The target is SsrA-binding protein: MSIIDNRKAFFDYHIEERYEAGLVLEGWEVKALRAGRGQIKEGYVVVKHAEIFLIGTHISPLPEASTHIKPDPVRTRKLLLHRDEIKKLIGKVEQRGYTLVPLNFHYKGGRVKCEIGLAKGKKLHDKRETEKKRDWEREKARIMRSAT

The starting nanobody, numbered sequentially along its chain, is: EVQLVESGGGVVQPGGSLRLSCAASGFTFSNDWMSWVRQAPGKGPEWVSSIDQKGTFTLYADSVKGRFTISRDNSKNTLYLQMNSLRPEDTALYYCARDSKVYGESNDVEDLDHSSQGTLVTVSS

A model of the two together, with the target as the first chain:
Amino acid sequence: MSIIDNRKAFFDYHIEERYEAGLVLEGWEVKALRAGRGQIKEGYVVVKHAEIFLIGTHISPLPEASTHIKPDPVRTRKLLLHRDEIKKLIGKVEQRGYTLVPLNFHYKGGRVKCEIGLAKGKKLHDKRETEKKRDWEREKARIMRSAT
Amino acid sequence: EVQLVESGGGVVQPGGSLRLSCAASGFTFSNDWMSWVRQAPGKGPEWVSSIDQKGTFTLYADSVKGRFTISRDNSKNTLYLQMNSLRPEDTALYYCARDSKVYGESNDVEDLDHSSQGTLVTVSS
């Protein structure tokens, strides 16, 4: 059952392979996603020391989230893949023009999963460079809003 | 212009402690993963530790796990490395590096953006 689809990814990229990943979530994040409070289209995937992370996705906590929790809507989230899948992805991503993009969040067996795509751009700008700029612009706008 | 300035190095006996600092300027510090790298005399650079944008995830080389702690203070644009239980093999030039998202699919030290001089740590009796 789909939760969120990243339709923009299919417009911007040719998706050559898809991988289903576990997504390490806190309890408040699962509840928030069930309530439709997630955004995926500004997200991107990075590889760090043979681990894979989802950056830039936003999950807004529900108002009833526990006061003992310090929810961070934009925290780095770890993706869980089989070791052989990670090795394959690392080898592919090192090739010029390839990147990893989040395609969706969905339910499988009552758990939230993330599908990621091995993607090649359709002659568009490097999306990671653009997303880094957009993350910075969103942070600026958030700061200006909270300063009033 | 990006600047990274390390400090806190020195001479210490085995089992001692040091705390390294890295002052950052010329970029939005809170947007980037940051790393510590070291280079021992006569050896190539070795990745030591990395920390994400908010300090939520930390990664360590096996050789330093349990002894070193990476941290950051985004309000001060400063990266830290607390080094405890130091050993002679920790002797190296230590420098911080910016892990730019432009090339963020690789863990190679050569992919890290570093332009600093580093701070020398010497562990000897």

All structures here are modeled, so every effect on binding is a prediction rather than a measurement.

What does R98P/D99F do for the starting nanobody? The pair is predicted to be harmful. It replaces two charged residues at the base of the binder's third binding loop, CDR3, with a rigid proline and an aromatic ring. Neither version is placed reliably on the target, so contacts cannot explain the result. The starting design remains the parent, on which the next round builds.

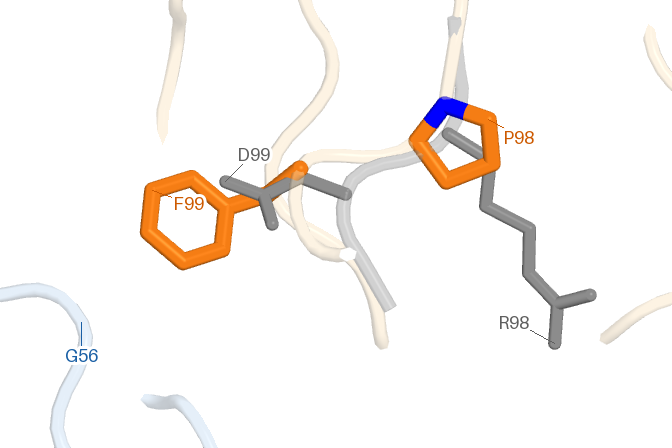
R98P/D99F near target G56, with the old binder laid onto the new pose; old side chains are gray, new ones orange and target residues blue. Only one of the repeated predictions is pictured each time, with dashes for its possible hydrogen bonds; the text counts only contacts that most of the models share.

How does F57Q/V102I fare? Predicted binding is improved, and this becomes the parent. The nanobody now takes up a defined position. Its Q57 rests against target F53 and T76 and hydrogen-bonds to the T76 backbone, while its I102 lies against target W136 and pairs backbone to backbone with target V47. This round cannot divide the credit between the substitutions.

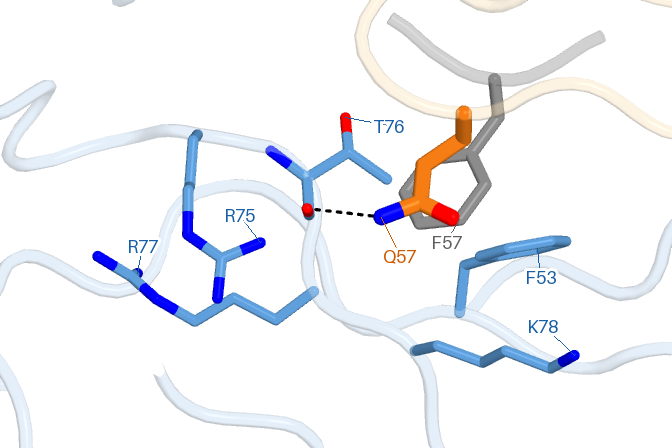
F57Q beside target F53, T76 and K78.

What happens with Q57R? It is predicted to diminish binding sharply, and the parent stays. Glutamine fits against target F53 and T76, whereas the arginine variant has no dependable placement. A longer, positive side chain may be unwelcome in a stretch of the target that includes R75, R77 and K78.

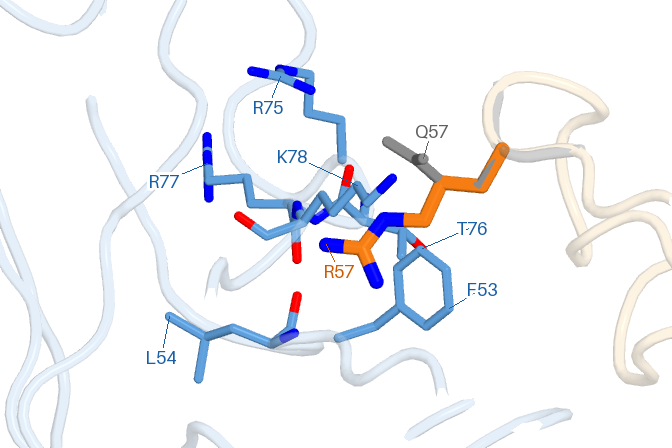
Q57R laid onto the parent's pose, near target F53 and R75 through K78.

And S106I? This substitution is predicted to be helpful and is carried forward. Serine lies against target H49 and hydrogen-bonds to it through the binder's backbone; isoleucine only grazes target H49, A50 and R83. The nanobody shifts, however, gaining hydrogen bonds from its D99 backbone to target K48 and from its G104 backbone to that of target V47. The benefit probably comes from this repositioning.

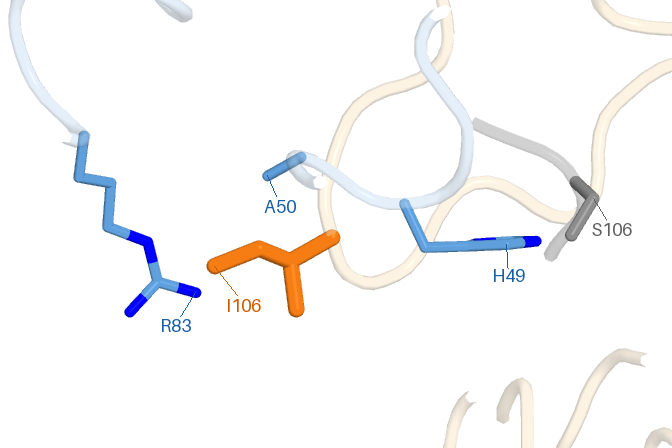
S106I near target H49, A50 and R83, with the old binder laid onto the new pose.

Where does Q57F/E105L lead? The variant is expected to be a much weaker binder and is set aside. In the parent, Q57 hydrogen-bonds to the backbone of target T76, while E105 merely brushes target H49, A50, K87 and I90. With both made hydrophobic, no convincing complex forms. Phenylalanine cannot supply glutamine's hydrogen bond, though either substitution could contribute.

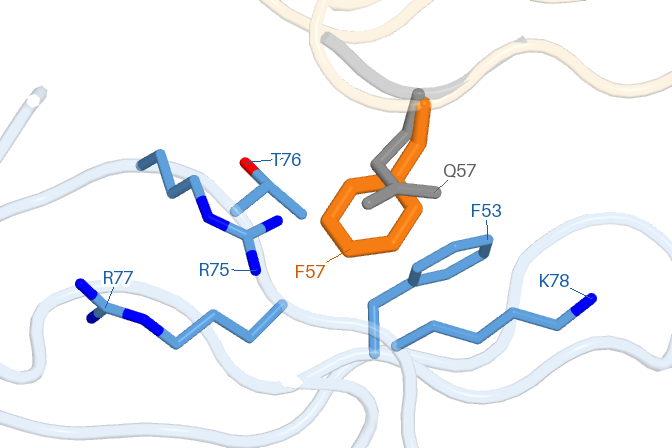
Q57F laid onto the parent's pose, beside target F53, T76 and K78.

What is the effect of L59K/Y103D? Predicted binding is greatly reduced, so the parent stands. Its L59 nestles against target K48, H49, E51 and F53. Its Y103 covers target V47, V93 and L100, hydrogen-bonding to T99 and the L100 backbone. The variant has no clear placement, plausibly because charges suit these packed positions poorly.

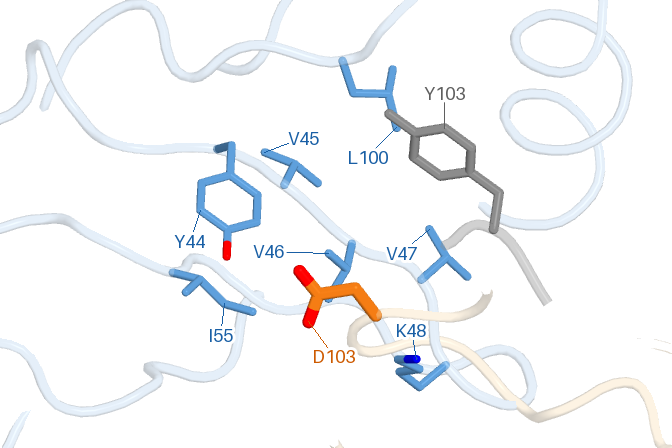
Y103D laid onto the parent's pose, near target Y44, V47 and L100.

How about S50E/S100D? The pair is predicted to diminish binding and is dropped. The binder's E50 keeps serine's hydrogen bond to target H49 and adds packing there, but D100 loses serine's light touch on target K48. As the nanobody shifts, its W33 gains contact with target T76 and its D99 loses the backbone hydrogen bond to target K48. That loss may outweigh the added packing.

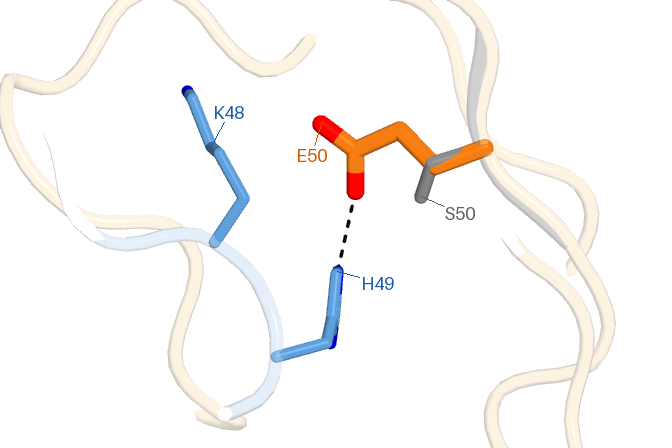
S50E near target K48 and H49, with the old binder laid onto the new pose.

What comes of W33K/Q53I? The variant is predicted to bind far worse, leaving the parent in place. The binder's W33 leans on target K48 and F53, while its Q53 hardly reaches target T76. After the change, the binding position is uncertain. The likelier cause is W33K, which trades a broad ring for a positive charge beside a target lysine, but it is not tested alone.

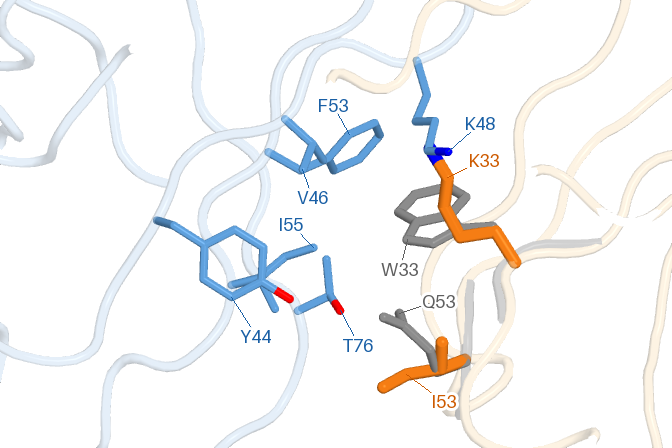
W33K/Q53I laid onto the parent's pose, near target K48, F53 and T76.

What does D99W do? It is predicted to be very harmful and is not kept. The binder's aspartate forms a salt bridge and a backbone hydrogen bond with target K48, plus a hydrogen bond to target H49. The tryptophan variant finds no reliable placement, suggesting that this spot needs the small size or negative charge of aspartate.

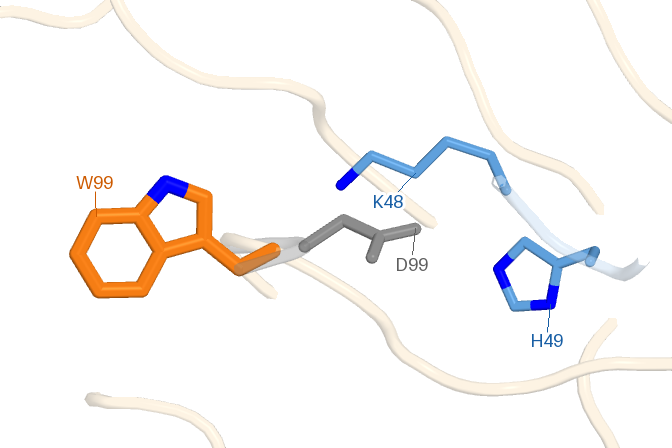
D99W laid onto the parent's pose, beside target K48 and H49.

And what of D52F? Predicted binding is steeply reduced, and the parent is retained. The binder's D52 hydrogen-bonds to target T76, and with phenylalanine there the complex is no longer well defined. A small polar group seems a better partner for this threonine than a bulky ring.

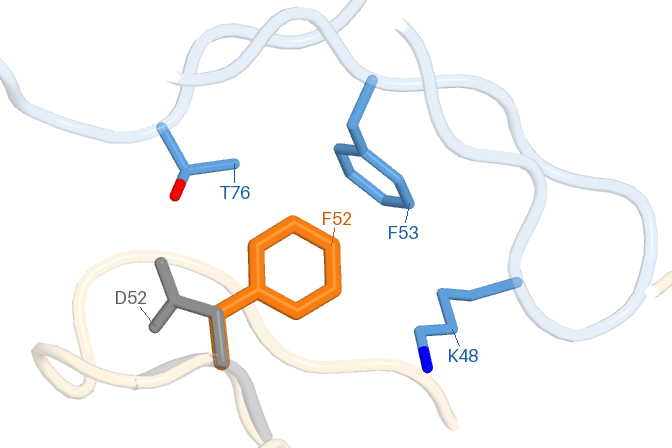
D52F laid onto the parent's pose, near target K48, F53 and T76.

How does Q57F behave by itself? It is predicted to diminish binding greatly and is discarded. The ring still meets target F53 and T76 and also reaches K78, but the hydrogen bond to the T76 backbone is gone. The nanobody moves: its L59 leaves target E51, and its Y103 and G104 lose their hold on target V47. This substitution could suffice to explain the Q57F/E105L result, and it suggests that glutamine helps align the whole interface.

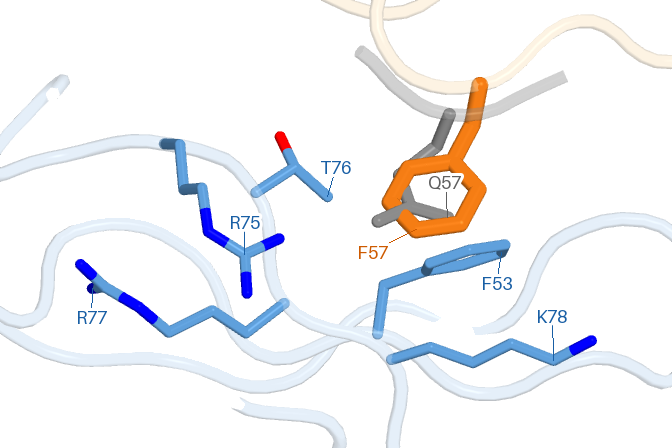
Q57F with target F53, T76 and K78.

What follows from E105I/I106S? The pair is predicted to boost binding and gives the new parent. Where glutamate only skimmed the surface, the binder's I105 settles against target V47, I90, V93 and E94, a largely hydrophobic patch. The restored S106 forms backbone-to-backbone hydrogen bonds with target V47 and H49, so the preferred residue at 106 appears to depend on its neighbor.

The nanobody also shifts, gaining salt bridges from its D32 to target K140 and its R98 to target E137, although D32 now sits near that same negative E137. It gives up the D99 backbone bond to target K48, along with the I102 backbone bond and Y103 packing at target V47.

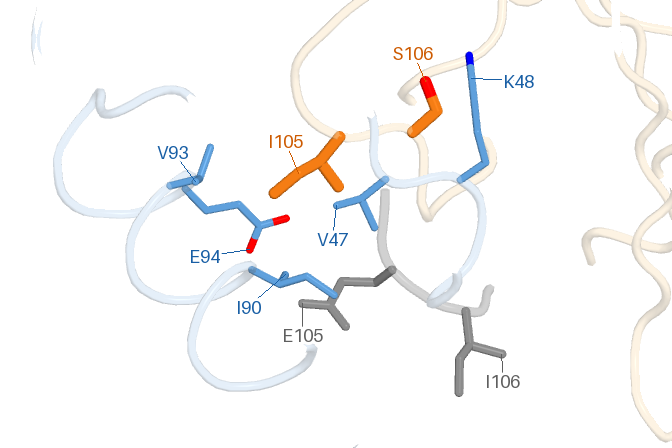
E105I/I106S near target V47, I90, V93 and E94, with the old binder laid onto the new pose.

What about I105P/S106N at the same positions? This variant is expected to be a far weaker binder, and the parent holds. Of the hydrophobic patch, the binder's P105 reaches only target V93, and N106 just brushes target V93 and E94 without serine's backbone bonds. In the shifted complex, binder G104 loses its bond to target V47, and binder I102 leaves target E139 and K140. Proline may distort a stretch that pairs with the target's strand, though its effect is not isolated.

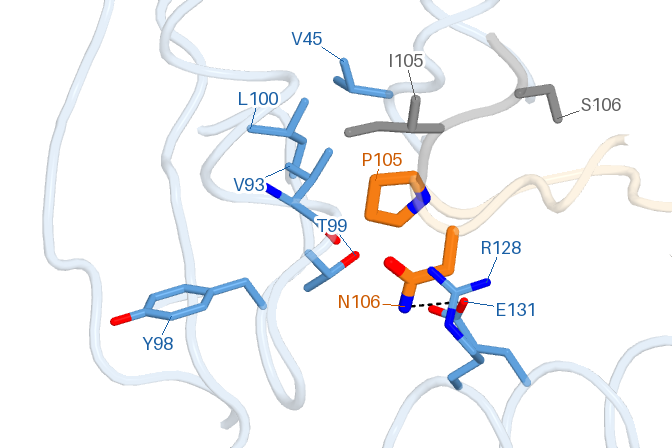
I105P/S106N near target V45, V93 and L100.

How does I102N turn out? It is predicted to be harmful, so isoleucine stays. The binder's I102 sits among target Y44, W136, E139 and K140, whereas asparagine offers only a backbone hydrogen bond to Y44. The salt bridges from binder D32 and R98 disappear too. A nonpolar side chain probably fits these rings and long side chains better, keeping the target helix close.

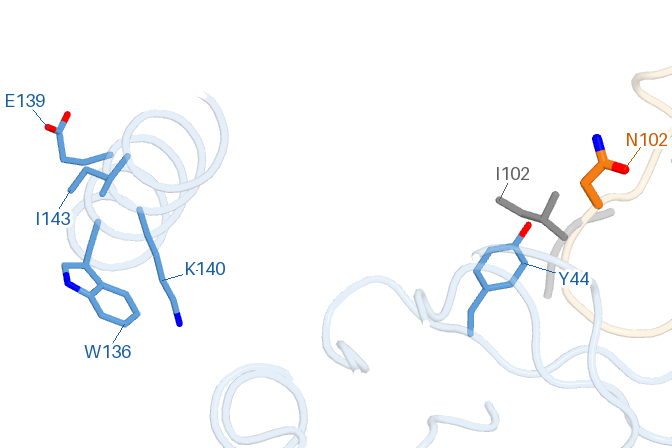
I102N among target Y44, W136, E139 and K140.

What does Q53E/Q57G bring? Predicted binding is much reduced, and neither substitution is kept. The binder's Q53 has only glancing contact with target T76, but glycine at 57 removes the side chain that lies on target F53 and bonds to the T76 backbone. The variant cannot be placed with confidence, which fits a need for Q57, although the new charge may also matter.

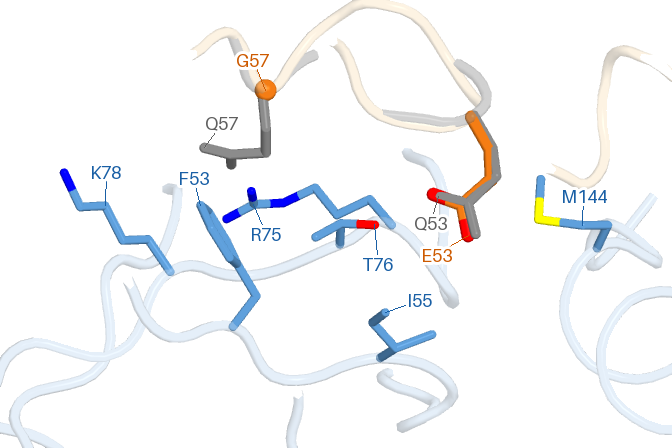
Q53E/Q57G laid onto the parent's pose, near target F53, T76 and K78.

And W33F/Q57G? This variant is also predicted to bind far worse, and the parent is unchanged. The binder's W33 and Q57 both touch target F53, and W33 also meets target K48. Shrinking both leaves no settled complex. With Q57 gone, the round cannot show whether phenylalanine alone would serve at 33.

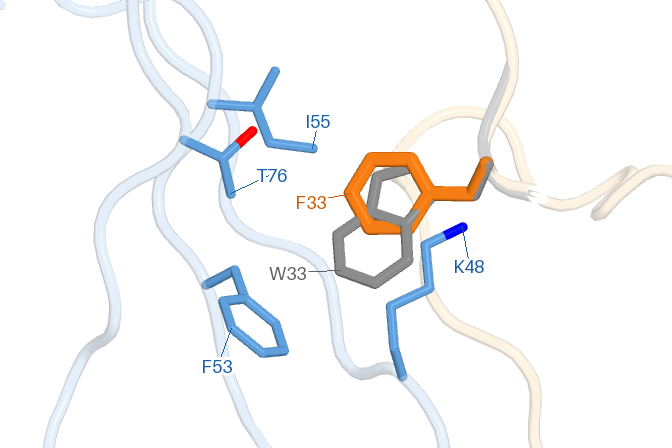
W33F laid onto the parent's pose, near target K48, F53 and T76.

What happens with Q53V/S100P? The variant is expected to be a stronger binder and is adopted. Serine at 100 scarcely reaches target W136 and K140, while proline presses against W136 and hydrogen-bonds through its backbone to K140. The binder's V53 gives up glutamine's faint contact with target T76, and its S50 loses a hydrogen bond to target H49. The contacts point to proline, which may also stiffen CDR3, but neither substitution is tested alone.

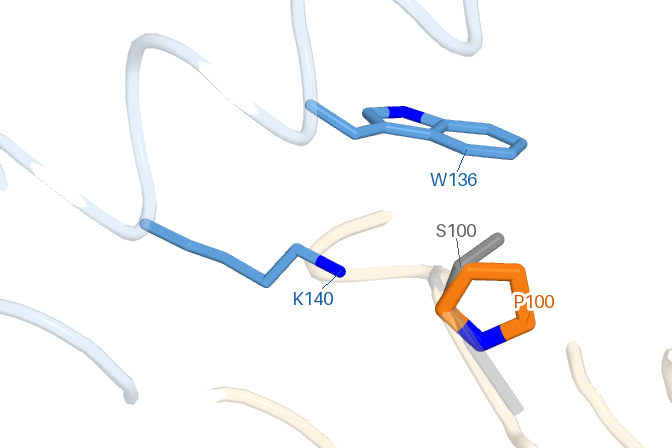
S100P beside target W136 and K140.

The best design overall carries Q53V/F57Q/S100P/V102I/E105I and is predicted to bind far better than the start, with a confidently modeled interface: EVQLVESGGGVVQPGGSLRLSCAASGFTFSNDWMSWVRQAPGKGPEWVSSIDVKGTQTLYADSVKGRFTISRDNSKNTLYLQMNSLRPEDTALYYCARDPKIYGISNDVEDLDHSSQGTLVTVSS

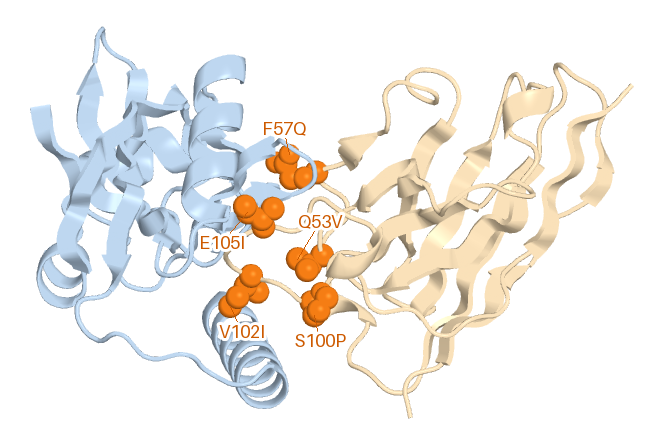
The whole final complex, with the target pale blue, the binder pale orange and side chains that differ from the start as orange spheres.

The predictions favor a binder that combines packing with well-placed polar groups on the target's strands and nearby loops. Glutamine at binder position 57 and aspartate at 52 hydrogen-bond to target T76, aspartate at 99 pairs with target K48, and the binder's hydrophobic W33 and L59 cover target K48 and F53.

In CDR3, they favor nonpolar residues at 100 and 102 against target W136, and isoleucine at 105 against target V47, I90 and V93. The binder's Y103 adds aromatic contact with target Y44 and W136, while its small G104 and S106 pair with the backbone of target V47. Salt bridges from binder D32 and R98 reach target K140 and E137.

The predictions argue against arginine or phenylalanine at binder position 57, large rings at 52 or 99, and asparagine at 102. On the less certain evidence of paired substitutions, they also disfavor glycine at 57, proline at 105 and new charges at 33, 59 or 103.